Researcher: Which surface does this nanobody cover on its target, a DUF6894 domain-containing protein from Methylobacterium?

The target sequence is: MPTRLYRFHCTDGHDLVVDLRGRRVPTLALVRLHAERVALELMLHGTRLDWSAWHVEVYDADGWSVMTKAFTDVRYDRRVAHDGGDAPWR

The starting nanobody is: EVQLLESGGGLVQPGGSLRLSCAASGFTFSSHSMSWVRQAPGKGPEWVSGISYDGSDTYYADSVKGRFTISRDNSKNTLYLQMNSLRAEDTAVYYCARAQRTGYWYIMSYRGQGTLVTVSS

The two are predicted to dock like this:
């Protein structure tokens, strides 16, 4: 399947965690899964205590918005989220 | 309180030049890496350029490499972006941002309203 480049930025409207590399992803279902992983990774490894204003903003290669995912809407499941903490943006 | 005030934007024809400035206050400017980020209307943020705390290392997005030059003057708490050979696709609001690396993350903090650059015939 052909992949397309997406960028997964996180923001609370004042700070921006920039996805400098992006990630090539073949389907929007996988884009949604990766957006959730990015939010979980930031919450688990970040130093911030309150993420309630944060969301993932996903953009395609041309800069158009594809989806937005509030950190408060990311479902935490220890069995699903327990992947060893490896960052998906290598 | 961290404050960043961008200036120097305007309307310019393709091939023209502009120099953006960012006046910083509320933190020790010389201890922080800085970046420029731009946002075109209806599109997401795009990192443009970065500079180390002492100015010794500079970095550029491929889309601006060779045309834009980032610099800083730590004695004046000011960040600059010299933009040459401007193109229509450079049209955006330009923000200066304090940048830092924290573990796996590259975090940019911006507080200003930005400065609008419009490149149009």
């Amino acid at each position: 399947m052909p992949t397309r480049l997406y960028r997964f930025h996180c923001t609370d409207g004042h700070d921006l965690v920039v996805d400098l590399r992006g990630r090539r992803v073949p389907t929007l279902a996988l884009v949604r899964l990766h957006a959730e992983r990015v939010a979980l990774e930031l919450m688990l490894h970040g130093t911030r205590l309150d993420w309630s204003a944060w969301h993932v903003e996903v953009y395609d290669a041309d800069g158009w918005s594809v989806m937005t995912k509030a950190f408060t809407d990311v479902r935490y499941d220890r069995r699903v989220a327990h992947d060893g903490g490896d960052a998906p943006w290598r | 309180e961290v404050q960043l005030l961008e200036s120097g934007g305007g309307l310019v024809q393709p091939g023209g030049s502009l120099r953006l400035s960012c006046a910083a206050s509320g933190f020790t400017f010389s201890s922080h890496s800085m970046s420029w980020v731009r946002q075109a209307p209806g599109k997401g943020p795009e990192w443009v350029s970065g500079i180390s705390y002492d100015g010794s290392d500079t970095y550029y997005a491929d889309s601006v490499k060779g045309r834009f030059t980032i610099s800083r003057d730590n004695s004046k708490n000011t960040l600059y972006l010299q933009m040459n050979s401007l193109r229509a696709e450079d049209t955006a609001v330009y923000y200066c941002a304090r940048a830092q690396r924290t573990g796996y993350w590259y975090i940019m903090s911006y507080r200003g309203q930005g400065t609008l650059v419009t490149v149009s015939s």

Modeller: It covers an exposed strand around target Leu16 to Val18, the flanking loops and part of a nearby helix. The binder's CDR3 loop pairs with that strand through backbone hydrogen bonds, while its framework rests against target His9, Tyr59 and the loop around Gly63. Numbering is sequential along each chain, not an antibody scheme. All structures and effects on binding here are computed, reflecting a prediction model's assessment of the interface rather than measurement.

Researcher: Take the best design so far as the parent sequence for each mutant. What does p.Tyr106Leu in CDR3 do?

Modeller: It gives a predicted gain and is carried forward. Like tyrosine, leucine pairs its backbone with target Val18 and rests against target Leu20. The binder shifts, so that its Arg101 reaches Leu20 and its Tyr104 forms a backbone hydrogen bond with that residue, although its Arg111 loses bonds to target His14 and Asp15. The smaller side chain may let the strand pairing extend.

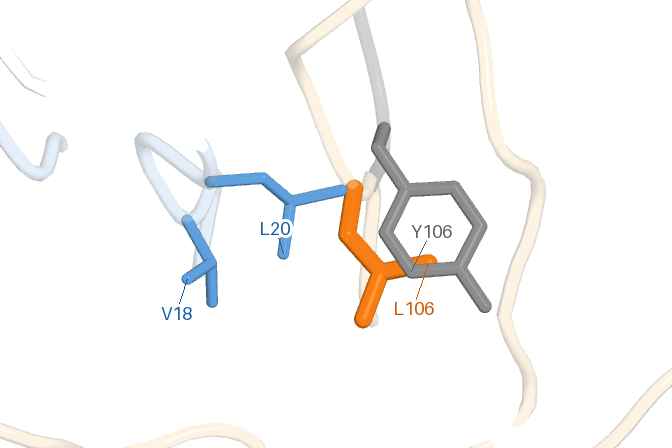
The p.Tyr106Leu site beside target Val18 and Leu20, with the old side chain gray, the new one orange and target residues blue. Each close-up shows one of several predicted models, with close polar atoms joined by dashes; the text counts only contacts that most of the models share.

Researcher: What about p.Met108Lys, further along CDR3?

Modeller: That is a large predicted loss. Methionine pairs its backbone with target Leu16 and lies against Leu16 and Val18. Lysine gives this up for contact with target Asp15, and the binder moves, pulling its Arg101 and Tyr104 off target Leu20. A charged side chain probably suits this hydrophobic patch poorly.

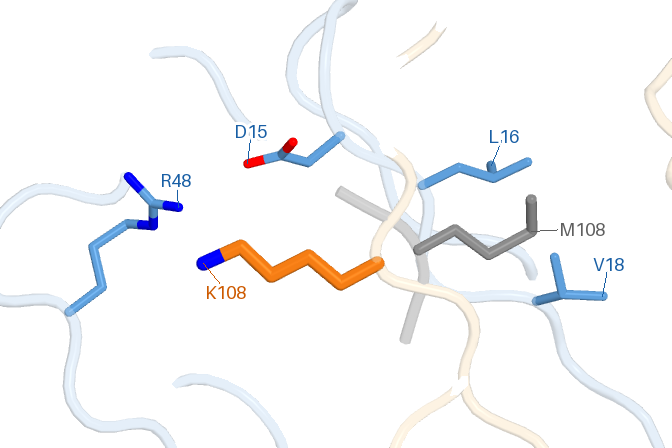
Substitution p.Met108Lys with target Asp15, Leu16 and Val18.

Researcher: And p.Ser109Phe next door?

Modeller: The mutant is a poorer predicted binder. Serine only grazes target Asp15, and phenylalanine does no more. The contacts leave the loss unexplained, though a hydrophobic ring has little obvious to gain beside a carboxylate.

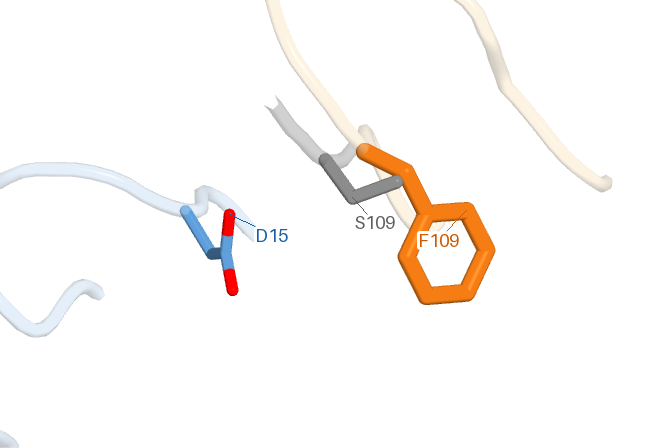
Substitution p.Ser109Phe beside target Asp15.

Researcher: How does p.Tyr110Phe, at the end of CDR3, fare?

Modeller: It is predicted to impair binding. In the parent sequence, tyrosine lightly brushes target His14 and Asp15. Without the hydroxyl, the ring settles against target Leu16, and binder Ile107 picks up target Trp89. These added contacts do not account for the result, a reminder that more packing need not mean a better design.

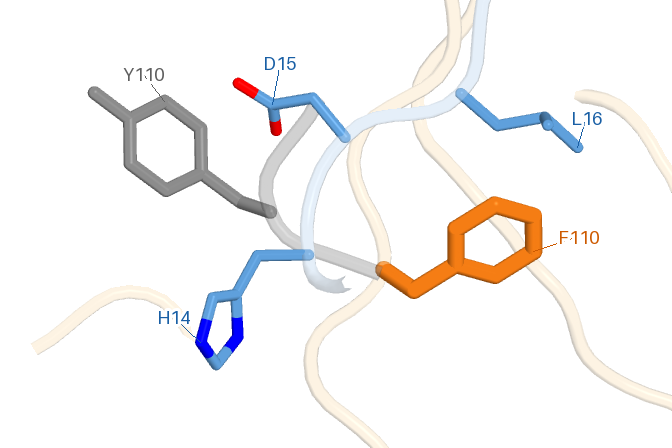
Substitution p.Tyr110Phe near target His14, Asp15 and Leu16.

Researcher: What happens with p.Trp105Gly, in the middle of the loop?

Modeller: Binding is predicted to be severely impaired. Tryptophan spans target Val17, Val18 and Asp19 on the strand, Val38 on the helix, and Pro88 and Trp89 in the tail. Glycine retains only a faint contact with Val18, and the repositioned binder loses the hold of its Arg101 and Tyr104 on target Leu20. The ring seems to anchor the loop across these parts of the target.

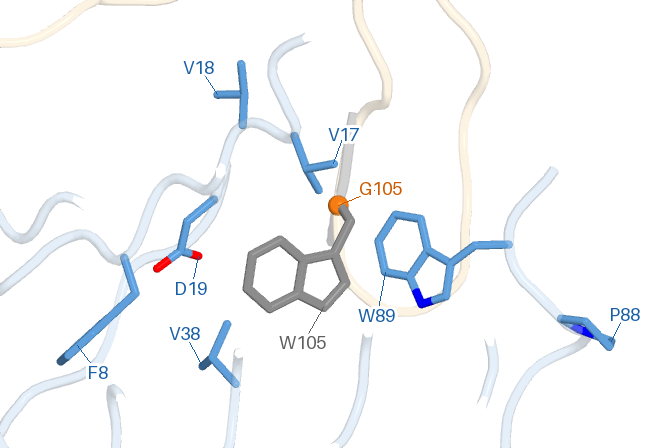
Substitution p.Trp105Gly among target Val17, Val18, Asp19, Val38, Pro88 and Trp89.

Researcher: What does p.Leu106Arg give?

Modeller: A predicted loss. Arginine keeps the backbone bond to target Val18 but lacks leucine's packing against target Leu20. As the pose changes, binder Trp105 gains target Glu41 and Leu42, while binder Tyr104 leaves target Leu20 and Arg21. A nonpolar side chain here may help seat this end of the loop.

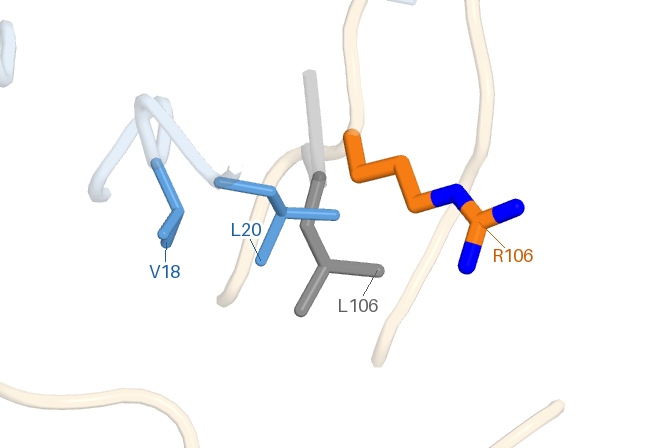
Substitution p.Leu106Arg beside target Val18 and Leu20.

Researcher: And p.Arg101Phe, earlier in CDR3?

Modeller: It makes a poorer predicted binder. Either side chain leans on target Leu20, and binder Lys43 adds a contact with target Asp62. Phenylalanine might seem a natural partner for a leucine, and the contacts do not show why arginine does better.

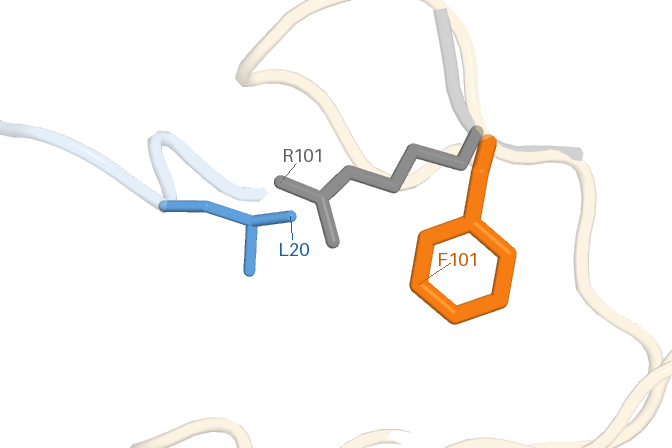
Substitution p.Arg101Phe next to target Leu20.

Researcher: How does p.Trp105Asn compare with the parent sequence?

Modeller: It is a far poorer predicted binder. Of tryptophan's partners, asparagine keeps only target Val17, no longer reaching the helix or the tail. As with glycine, the likely problem is lost coverage, since a short polar amide cannot fill the space of a broad aromatic ring.

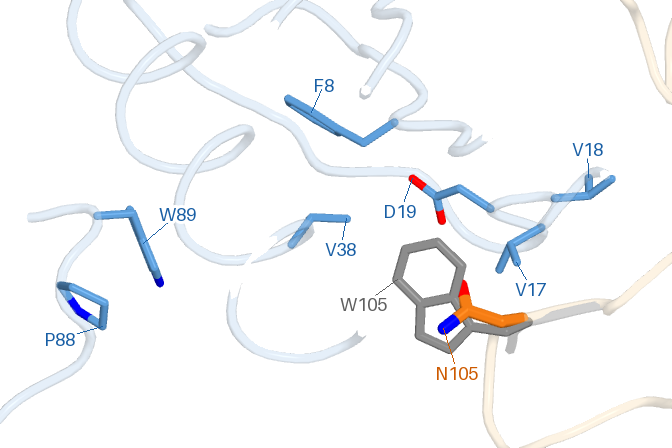
Substitution p.Trp105Asn with target Val17, Val38, Pro88 and Trp89.

Researcher: What is the call on p.Gly103Asp?

Modeller: A large predicted loss. This CDR3 glycine has no consistent contact with the target, and aspartate merely skims target Arg90. Binder Arg111 regains its bonds to target His14 and Asp15, but binder Arg101 and Tyr104 let go of target Leu20. Glycine may permit a backbone shape that places its neighbours, which would make it important even without contacts of its own.

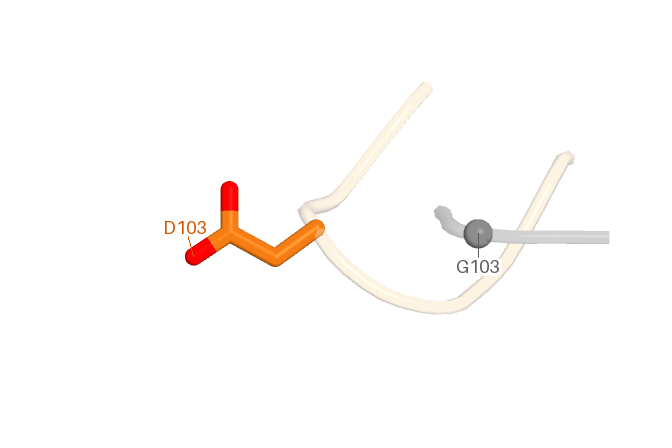
Substitution p.Gly103Asp, with the old binder laid onto the new pose and no target residue close enough to draw.

Researcher: And p.Trp105Tyr?

Modeller: Predicted binding is essentially unchanged, and the parent sequence keeps tryptophan. Tyrosine lies against target Val17 and Asp19, without tryptophan's other contacts. Set beside glycine and asparagine, this suggests that an aromatic ring over the strand matters more than tryptophan's full reach.

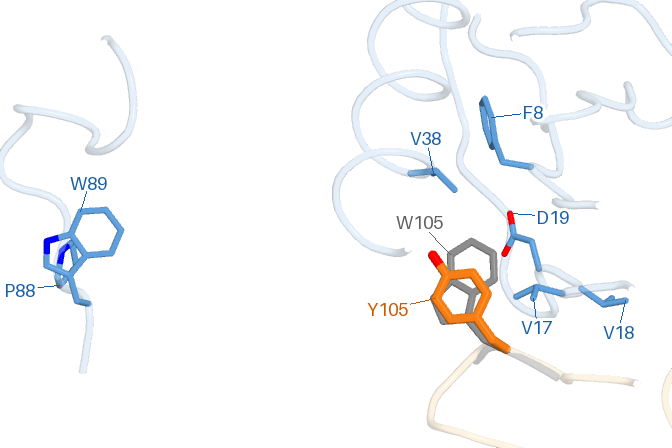
Substitution p.Trp105Tyr near target Val17, Asp19, Val38 and Pro88.

Researcher: What follows from p.Leu106Trp?

Modeller: The substitution is predicted to impair binding. Tryptophan makes only glancing contact with target Leu16, Val17 and Val18, losing both the backbone bond to Val18 and the packing on target Leu20. The binder shifts and its Tyr104 also unpairs from Leu20, although its Arg111 recovers the salt bridge to target Asp15. The indole may be too bulky for close strand pairing.

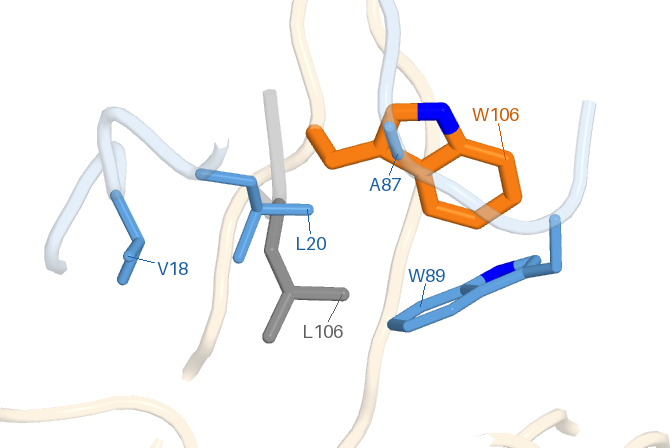
Substitution p.Leu106Trp with target Val18, Leu20, Ala87 and Trp89.

Researcher: What about p.Tyr104His, also in CDR3?

Modeller: This mutant is a better predicted binder and becomes the parent sequence, with Leu106 retained. Histidine preserves tyrosine's backbone bond to target Leu20 and its packing against target Arg21, and adds a hydrogen bond to Arg21. An unprotonated ring nitrogen can accept a hydrogen bond from arginine, which plausibly explains the gain.

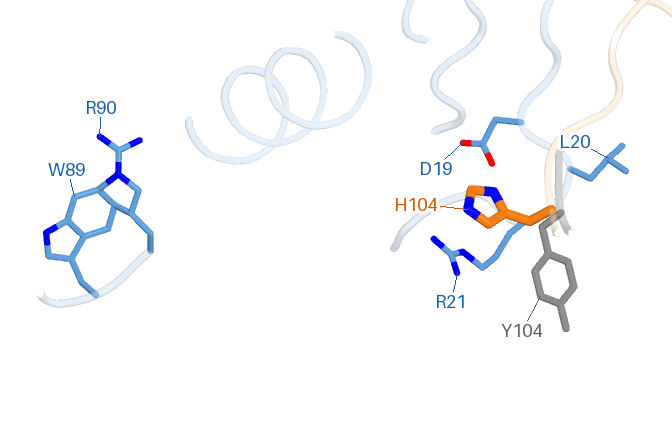
Substitution p.Tyr104His near target Asp19, Leu20 and Arg21.

Researcher: With that histidine in place, what does the reversion p.Leu106Tyr do?

Modeller: It brings a predicted loss. Tyrosine maintains the backbone bond to target Val18 and the contact with target Leu20, and even adds packing against Val18. Those contacts offer no explanation, but leucine is preferred to tyrosine in both backgrounds.

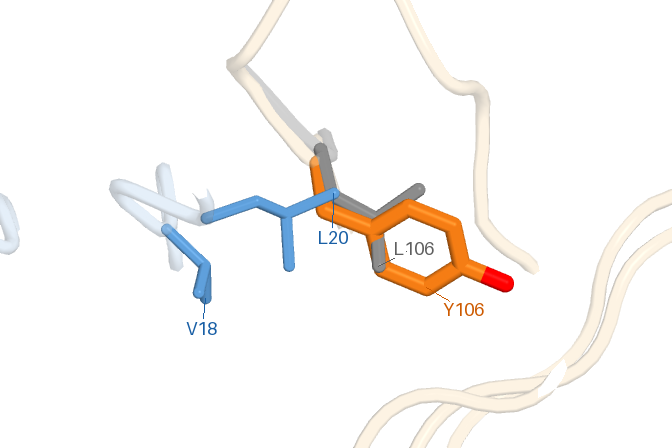
Substitution p.Leu106Tyr beside target Val18 and Leu20.

Researcher: And p.Leu106Phe, the same ring without the hydroxyl?

Modeller: That is a much poorer predicted binder. The local contacts with target Val18 and Leu20 persist, but the nanobody sits differently. Its Val37 leaves target Leu16 and its Tyr59 leaves target Leu20, while its Lys43 engages target Asp62 and Trp64. The cost may lie in this wider rearrangement, though it is unclear why phenylalanine fares worse than tyrosine.

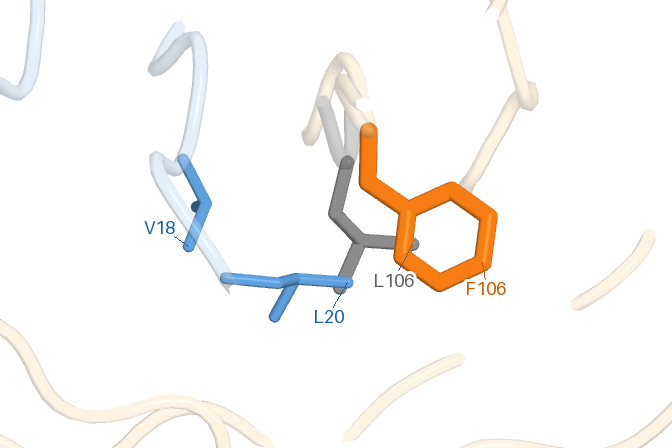
Substitution p.Leu106Phe with target Val18 and Leu20.

Researcher: How does p.Arg101Trp turn out?

Modeller: It is predicted to impair binding. Tryptophan meets target Leu20 as arginine does, but the framework moves. Binder Val37 and Trp47 come off target Leu16 and Val18 respectively, while binder Lys43 and Pro45 find other partners. Neither aromatic replacement matches arginine, so touching Leu20 is apparently not all that matters here.

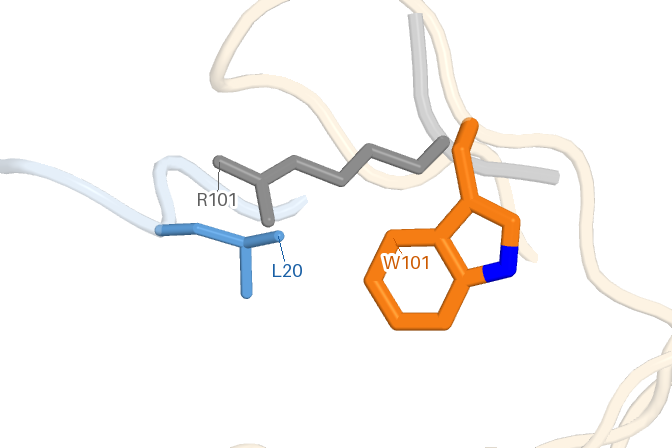
Substitution p.Arg101Trp next to target Leu20.

Researcher: What does p.His104Asp do?

Modeller: It is about neutral for predicted binding, so histidine stays. Aspartate keeps the backbone bond to target Leu20 and still lies against target Arg21, with a salt bridge replacing histidine's hydrogen bond. The two ways of engaging that arginine appear roughly interchangeable.

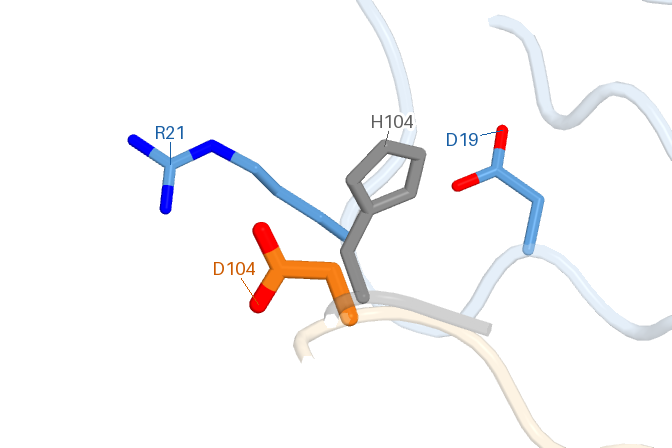
Substitution p.His104Asp near target Asp19 and Arg21.

Researcher: And p.Met108Val?

Modeller: It is predicted to improve binding, and joins His104 and Leu106 in the parent sequence. Valine makes the same backbone bond and packing contact with target Leu16 as methionine, so the contacts alone do not explain the gain. Valine is less flexible and favors strand conformations, so it may steady the pairing while keeping the nonpolar character that lysine lacks.

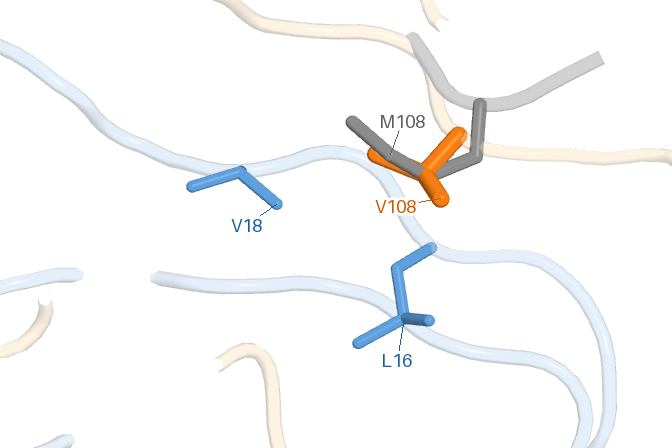
Substitution p.Met108Val beside target Leu16 and Val18.

Researcher: How does p.Leu106Asn fare on that background?

Modeller: The predicted loss is large. Asparagine still pairs with target Val18 and touches target Leu20, yet the binder changes position. Its Val37, Pro45 and Glu46 lose target Leu16, Gly13 and Tyr59 respectively, while its Lys43 moves onto the target loop from Asp62 to Trp64. Asparagine is close to leucine in size, so its polarity is the likelier problem.

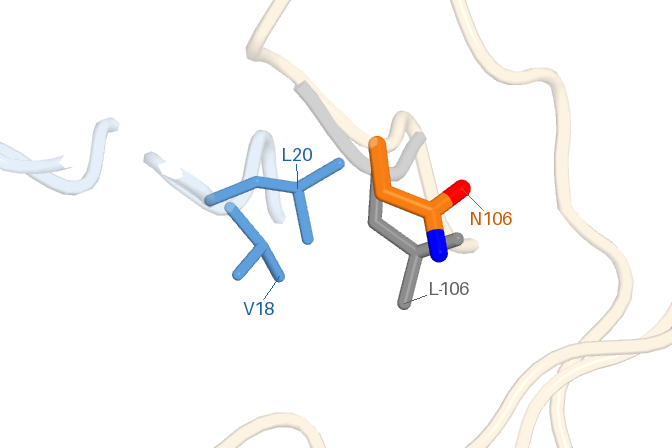
Substitution p.Leu106Asn with target Val18 and Leu20.

Researcher: What about p.His104Lys?

Modeller: It is predicted to impair binding sharply. Histidine's backbone bond to target Leu20 and its contacts with target Arg21 and Asp86 all disappear. Lysine instead forms a salt bridge with target Glu41 in an altered pose. Its positive charge is probably unwelcome beside Arg21, and the new salt bridge evidently does not compensate.

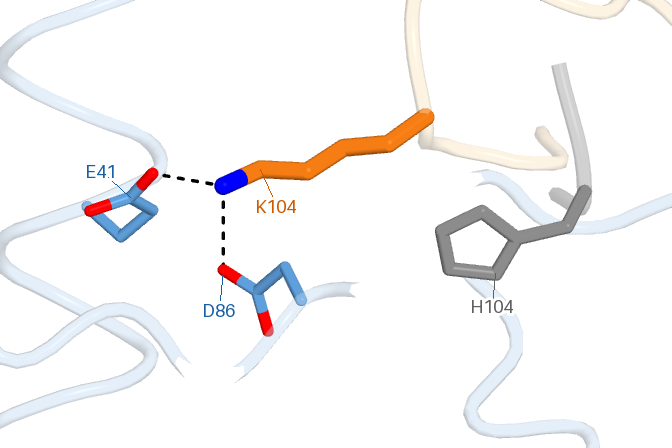
Substitution p.His104Lys with target Glu41 and Asp86, the old binder laid onto the new pose.

Researcher: Which design is best overall?

Modeller: The one combining p.Tyr104His, p.Tyr106Leu and p.Met108Val. It is a far better predicted binder than the starting nanobody, and its interface is modelled with confidence.

Its sequence is: EVQLLESGGGLVQPGGSLRLSCAASGFTFSSHSMSWVRQAPGKGPEWVSGISYDGSDTYYADSVKGRFTISRDNSKNTLYLQMNSLRAEDTAVYYCARAQRTGHWLIVSYRGQGTLVTVSS

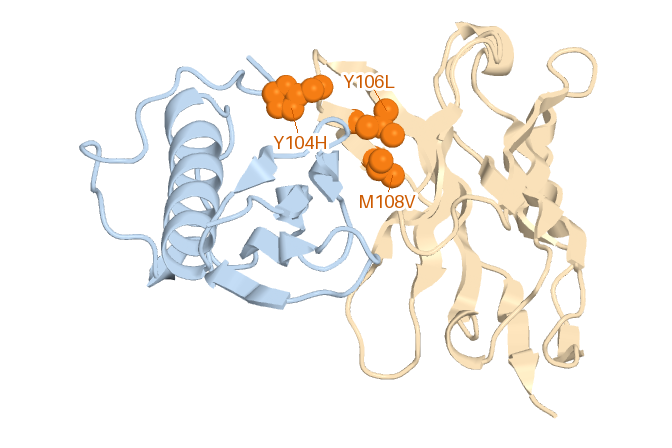
The whole final complex, with the target pale blue, the binder pale orange and side chains that differ from the start as orange spheres.

Researcher: So what does this target want from a binder?

Modeller: The predictions favor a CDR3 that runs alongside the target strand, with binder positions 104, 106 and 108 making backbone hydrogen bonds to target Leu20, Val18 and Leu16 respectively. In the best design, binder Val37, Trp47 and Tyr59 help cover those same hydrophobic residues, and binder Asp62 forms a salt bridge with target Arg7, though no mutant tests these supporting positions.

For the binder's side chains, the predictions favor a partner for target Arg21 at 104, either histidine or aspartate, and an aromatic ring at 105, either tryptophan or tyrosine. Compact aliphatic residues do best along the strand, with leucine at 106 and valine at 108. Binder Arg101, Gly103, Ser109 and Tyr110 each outperform the replacements considered.

The predictions argue against lysine at 104 or 108, small residues at 105, aromatic or polar residues at 106, aspartate at 103, and aromatic rings at 101 or 109. On this surface, they favor side chains that appear to support the backbone pairing over those that simply add bulk.